The target is the YbjN domain-containing protein of Sphingobacteriales bacterium UPWRP_1.

Target sequence: MFNEIKQFVDAQGWNYQIMSKSGHRNIIKTQLTGHNGSMGFIIDVREATVLVLALCQVHILPQKRLAMAELLTRINFKLLLGNFEMNYETGEVRFSISWRYDAAQPAINSALEHNIFTCAAILDHFLPAIMRVNYSNISPVAVLKEVEEATLFPPN

Starting nanobody, numbered sequentially along the chain: QVQLVETGGGLVQAGGSLRLSCAASGNTKYIYVMGWYRQAPGKQRELVAAITYFGATDYADSVQGRFTISRDNAKNAVYLQMNSLTPEDTAVYFCNAEPFRIGGSRGAEDYWGQGTQVTVSS

Predicted complex (target, then binder):
């Protein structure tokens, strides 16, 4: 599993770090630049599960976390794949997609490509809304109305 | 490798309209941003319009309200409807595709078409 994912990532020409954990867990850590900003990116490979994470570079201010939770909850309800998460203790925000690996399936790279793209694209798309809620007094409802006026299509 | 092919350029009188099309071929799944740039003689290449996979658009101030960008993700194609053309719109128009640059790789540079000439006569 991990060797196949590593071969895929190497073929794409990524610069990345590997963090091997105890047991059968390996993490690919890198960064990417989207249209609206840069983000951290993680592929966490476990025994039968693959997790991709897009990481917001900014931690949410303590006084903004309630509003941010509302924003992220409203976004998540409309998504078909993946979800936003916020660590309430630290303000870390990330977008998460996980799936089980079926070793009999020859389409591991197709699922990996799709989920990498979706994870990065959804965080990038909502990054301006996240920043406005964090750094201004705009309500989550108002900022989402502005994003929806710019047209939103969930990946599928 | 991604290849971009522009069509729809030509000669048009001021006040007229043209529609540019750009089709992407090759390894084209998951192109995040597509758009149009233009370059007039003696000037730097400038952004005209861009559109994300999710349909969010950006326009240059000089074309706002006159030009409309649209995208067909199933066909990996981008279109530019140009209305109320003026001689200042005369330029070579280039299609652009911007993939995500994951891992900071130099191999993930933008893709460019060869360009199509648009000439607006007075």

Every structure and outcome here is a computed prediction, with no binding measurement behind it.

## Design 1: Two aromatic rings

The starting nanobody, the first template, receives Y32F+F54V. Its CDR1 residue Y32 lies against target H35, F117, A121 and D124 and hydrogen-bonds to D124, while F54 in CDR2 covers target A121, I122, H125, P154 and P155. The modelled interface deteriorates sharply, and no reliable binding mode emerges. Phenylalanine lacks tyrosine's bonding hydroxyl and valine has little reach, so either edit could be responsible.

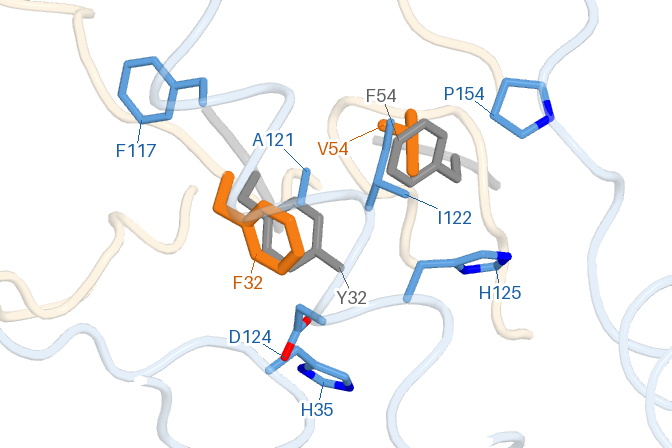
Y32F+F54V near target H35, F117, A121 and D124, with old side chains gray, new ones orange and target residues blue. The close-ups each come from a single predicted structure, whose polar contacts are dashed; the discussion ignores those that don't recur across predictions.

## Design 2: Positions 54 and 56

F54L+A56S replaces the same CDR2 ring and an alanine that only grazes target T151. The modelled interface improves, and this design becomes the template. L54 keeps target A121, I122 and H125 but gives up the prolines, and S56 brushes target H35, N36 and H125. An aliphatic side chain seems sufficient for this helical patch, although the gain cannot be assigned to one edit.

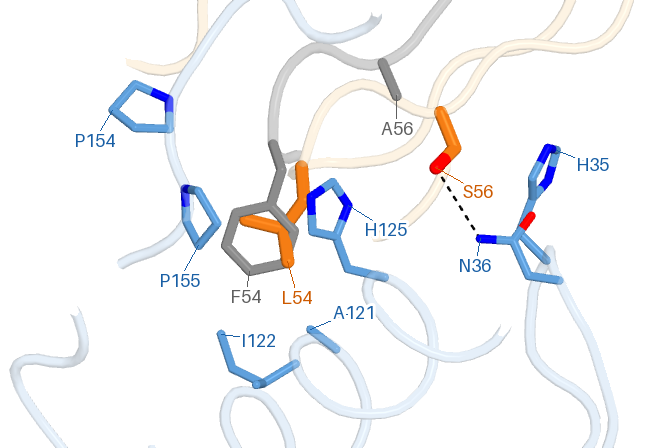
F54L+A56S beside target H35, A121, I122 and H125.

## Design 3: Positions 52 and 56

T52S+S56Y alters a threonine resting on target H35 and the lightly engaged serine. The modelled interface deteriorates, so the template stays. The nanobody shifts, and Y56 reaches target H125 while L54 loses it. S52 leaves H35 and only skims target L152, suggesting that threonine's methyl group helps seat the loop.

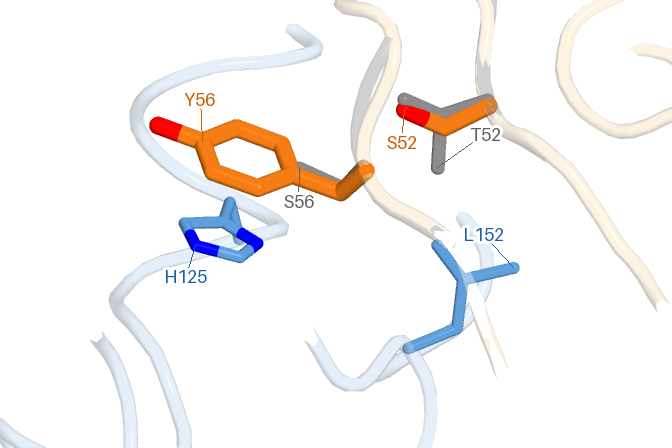
S56Y+T52S near target H125 and L152, with the old binder laid onto the new pose.

## Design 4: Along CDR2

In A50T+S56Y+T57M, the original A50 has no lasting target contact, S56 sits at the margin, and T57 grazes target H35. A large deterioration of the modelled interface follows, with no dependable placement. All three side chains grow and may crowd the loop, but the old contacts do not explain the result.

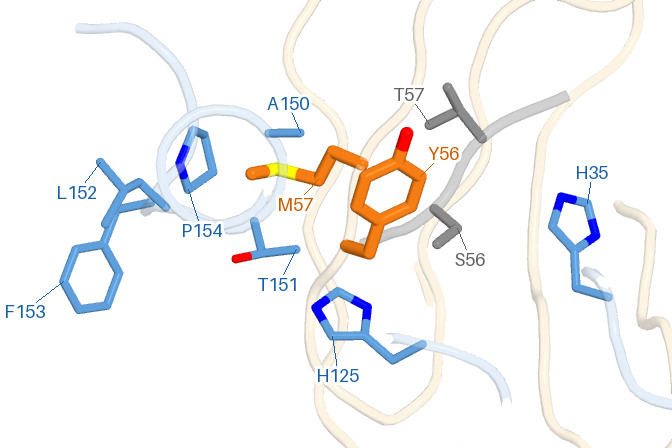
S56Y+T57M near target H35, H125, A150, T151 and L152.

## Design 5: All three loops

Y32H+L54Q+S105H changes the tyrosine bonded to target D124, the leucine on target A121, I122 and H125, and a CDR3 serine skimming target Q12 and G13. The modelled interface deteriorates severely, leaving the complex uncertain. Histidine may be too short to reproduce tyrosine's bond, and glutamine brings a polar amide to a largely nonpolar patch.

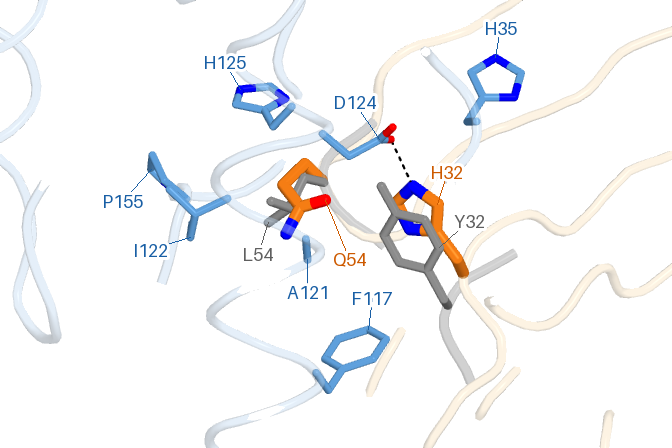
L54Q+Y32H beside target F117, A121, I122, D124 and H125.

## Design 6: Two tyrosines and a glycine

Y32V+Y53N+G104A removes two rings that touch target F117, along with a glycine loosely adjoining target N15 and Q31. The modelled interface deteriorates greatly, and docking is unresolved. Valine offers neither Y32's broad face nor its bond to target D124, a plausible but unisolated cause.

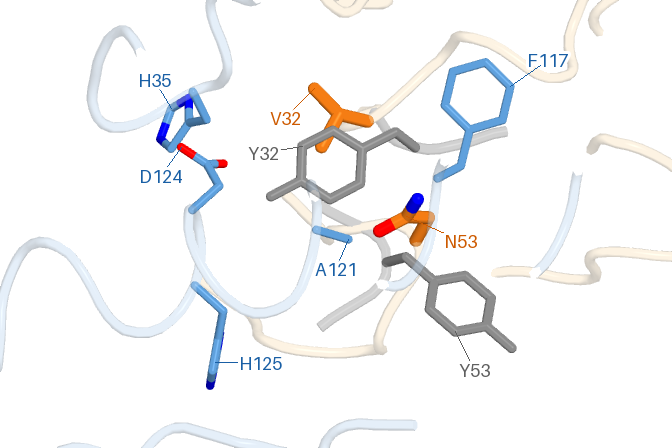
Y32V+Y53N near target H35, F117, A121 and D124.

## Design 7: The CDR3 tip

R101F+I102D+G103K rewrites three neighbours. R101 brushes target L32 and T33, I102 nestles against target W14 and L32, and G103 forms backbone hydrogen bonds with target N15 and Q31. The modelled interface deteriorates sharply and yields no credible complex. Aspartate would put a charge against hydrophobic residues, while lysine may obstruct the close backbone approach that glycine allows.

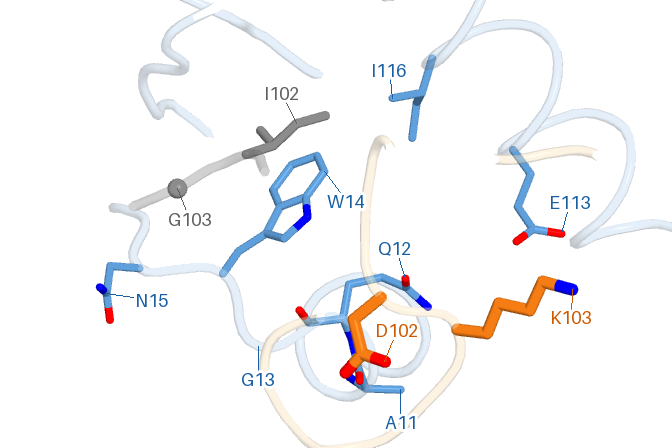
G103K+I102D near target G13, W14 and N15, with the variant laid onto the earlier design's pose.

## Design 8: Positions 33, 56 and 57

V33T+S56Y+T57M edits a valine with no persistent target contact and two residues that lightly touch target H35. The modelled interface improves, making this the new template.

Binder T33 now meets target H35, and Y56 spreads over target H125, P128 and A150. M57 lies along target T151 and L152 and bonds backbone to backbone with A150. Elsewhere, binder K29 gains a salt bridge to target E113 and Y32 a bond to the backbone of target A121, though Y30 leaves target F117. The larger side chains probably help by engaging the target's C-terminal segment. Design 4 shares those two edits, so either A50T harms that design or V33T is needed here.

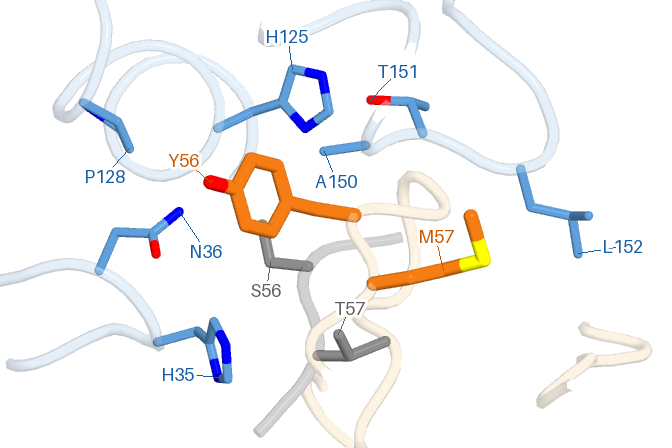
S56Y+T57M against target H125, P128, A150, T151 and L152.

## Design 9: Positions 52, 100 and 106

T52S+F100L+R106N changes the threonine on target H35, a phenylalanine spanning target L32, G34, F117, A120 and A121, and an arginine without steady contacts. The modelled interface deteriorates heavily. L100 retains only F117 and A120, while neither S52 nor N106 holds onto the target. Leucine appears too small to bridge strand and helix, and the lost H35 contact may add to the cost.

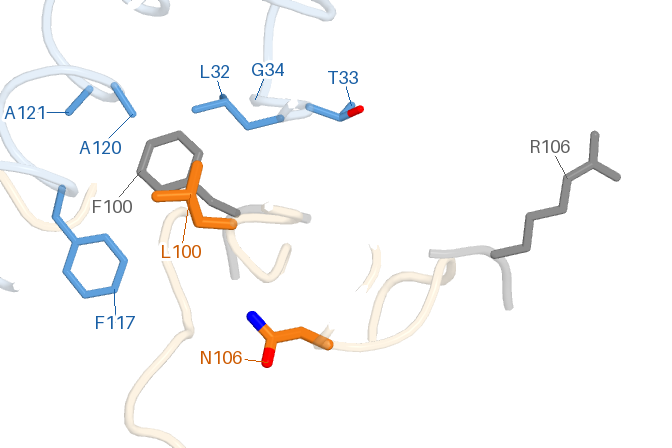
F100L+R106N, with target L32, G34, F117, A120 and A121.

## Design 10: Positions 32, 53 and 55

Y32L+Y53M+G55A replaces the tyrosine bonded to target A121 and D124, the tyrosine on target F117, and a glycine whose backbone pairs with target L152. The modelled interface deteriorates drastically, with no settled orientation. Leucine cannot supply side-chain hydrogen bonds, and alanine may strain the CDR2 turn.

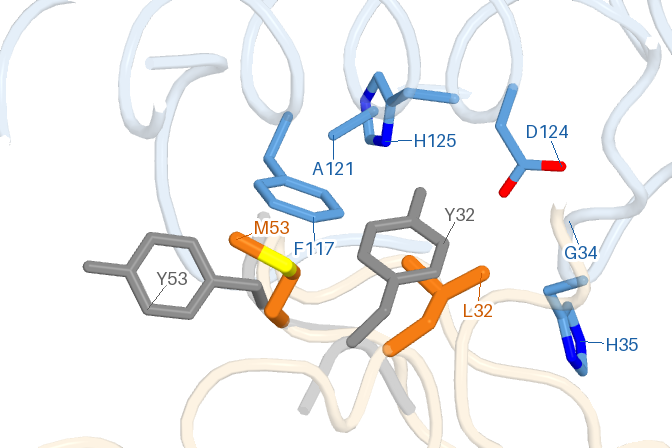
Y32L+Y53M near target H35, F117, A121 and D124.

## Design 11: Positions 53, 56 and 102

Y53N+Y56K+I102T alters residues lying, respectively, on target F117, on H125, P128 and A150, and on W14 and L32. The modelled interface is essentially unchanged, and the template is kept. N53 still touches F117, whereas K56 retains only A150. T102 meets target W14, N15 and T30 and bonds to the N15 backbone. Binder F100 gains a backbone bond to W14, but K29's salt bridge and G103's bond to target Q31 disappear. Gains and losses seem to balance, and the tolerance of Y53N points to the other edits in design 6.

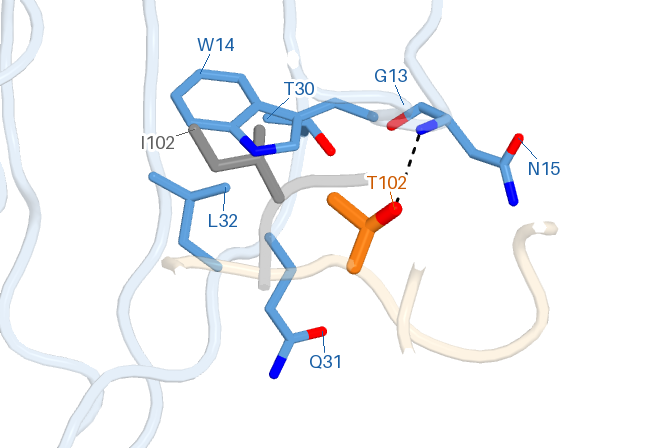
I102T beside target W14, N15, T30 and L32.

## Design 12: Around target H35

T52S+D58N edits two partners of target H35, which T52 rests against and D58 hydrogen-bonds. The modelled interface deteriorates steeply, and the nanobody finds no convincing position. Losing a methyl group and a charge together may loosen the hold on this histidine. Every design with T52S fares poorly, though none tests it alone.

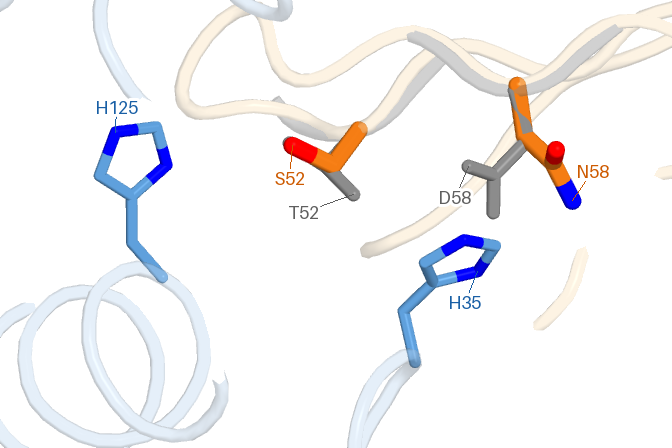
D58N+T52S near target H35 and H125, with the variant laid onto the earlier design's pose.

## Design 13: Positions 30 and 50

Y30D+A50V replaces a tyrosine that touches and hydrogen-bonds target E113, and an alanine grazing target H35. The result is a large deterioration of the modelled interface, with no trustworthy complex. Aspartate would likely repel E113, and valine may crowd position 50, as threonine might in design 4.

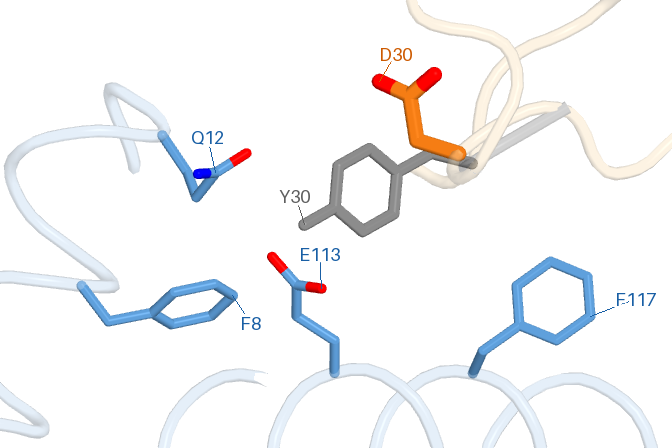
Y30D near target F8, Q12, E113 and F117, with the variant laid onto the earlier design's pose.

## Design 14: Positions 56, 57 and 106

Y56S+M57T+R106N restores the earlier residues where Y56 and M57 cover target H125, P128 and A150 to L152, and again replaces the non-contacting arginine. The modelled interface deteriorates greatly. S56 hydrogen-bonds to H125, but T57 only skims L152 and loses the backbone bond to A150. This supports a role for the larger pair, although R106N, which still makes no steady contact, could contribute.

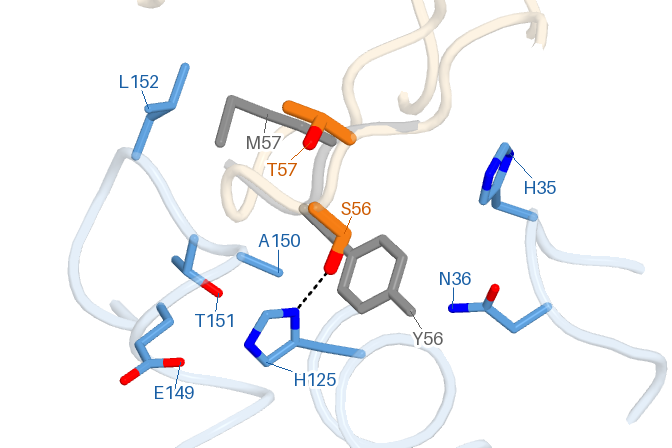
Y56S+M57T beside target H125, A150, T151 and L152.

## Design 15: Positions 31 and 55

I31Y+G55N changes an isoleucine brushing target F117 and the glycine bonded to target L152. The modelled interface deteriorates severely. The nanobody moves, and neither new residue engages the target consistently. Binder Y32 loses target F117 and its bond to A121, and binder T33 leaves target H35. Either added side chain may disturb its loop enough to displace these neighbours.

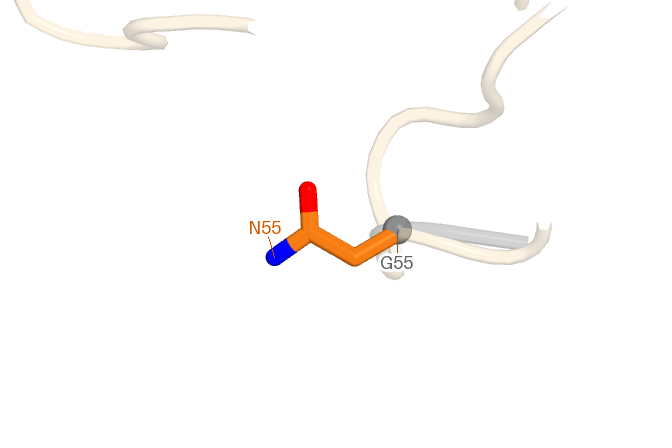
G55N, with the old binder laid onto the new pose and no target residue close enough to draw.

## Design 16: Positions 53, 101 and 103

Y53L+R101L+G103Q edits the ring on target F117 and two residues that bond through their backbones, R101 to target T33 and G103 to target N15, T30 and Q31. The modelled interface deteriorates sharply, leaving no reliable arrangement. As in design 7, a side chain at 103 may block the approach to the target's strand, but position 101 changes both times too.

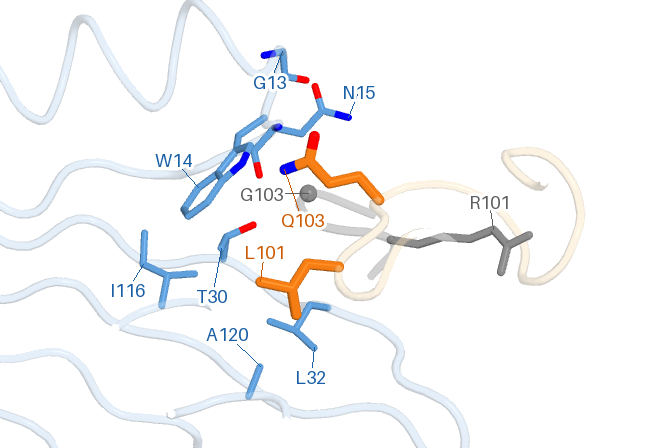
G103Q+R101L near target W14, N15, T30 and L32, with the variant laid onto the earlier design's pose.

## Design 17: Positions 32, 33 and 101

Y32F+T33S+R101D alters the tyrosine bonded to target A121 and D124, the threonine on target H35, and the arginine paired with the target's strand. The modelled interface deteriorates heavily, and placement is again uncertain. The missing tyrosine hydroxyl is a likely cause, as in design 1, though the lost methyl group and reversed charge may also matter.

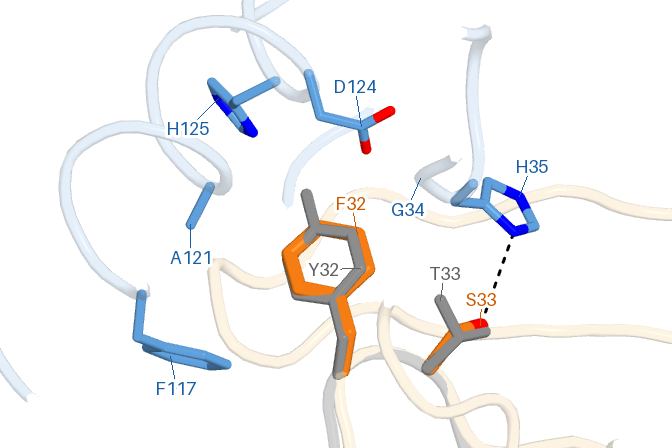
Y32F+T33S near target H35, F117, A121 and D124.

## The resulting nanobody

Design 8 is the best overall, carrying V33T+F54L+A56Y+T57M relative to the start. Its modelled interface is greatly improved and is predicted with moderate confidence.

Final sequence: QVQLVETGGGLVQAGGSLRLSCAASGNTKYIYTMGWYRQAPGKQRELVAAITYLGYMDYADSVQGRFTISRDNAKNAVYLQMNSLTPEDTAVYFCNAEPFRIGGSRGAEDYWGQGTQVTVSS

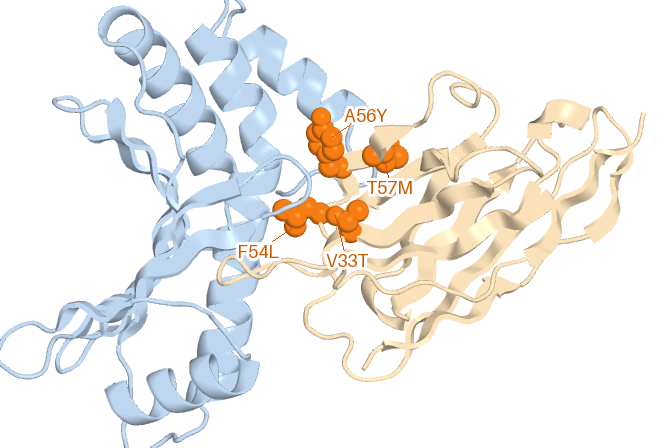
The whole final complex, with the target pale blue, the binder pale orange and side chains that differ from the start as orange spheres.

## What the predictions favor

The predictions favor aromatic residues on the target helix running from F117 to H125. Binder Y32 combines a broad ring with hydrogen bonding to target D124, and F100 bridges that helix and target L32. Beside them, leucine suits position 54, and Y56 with M57 extends the interface to the target's C-terminal segment.

Polar contacts frame this core. Binder K29 and Y30 complement target E113, while binder T33, T52 and D58 surround target H35. Backbone bonds from binder G55, M57, R101 and G103 secure the loops, which argues for keeping both glycines. Positions 53 and 102 appear more tolerant, accepting small polar residues in one design.

The changes to avoid are replacing Y32, shrinking F100, trimming T52, enlarging A50, and placing acidic side chains against target E113 or W14. Because edits always come in groups, these preferences are inferences rather than isolated effects.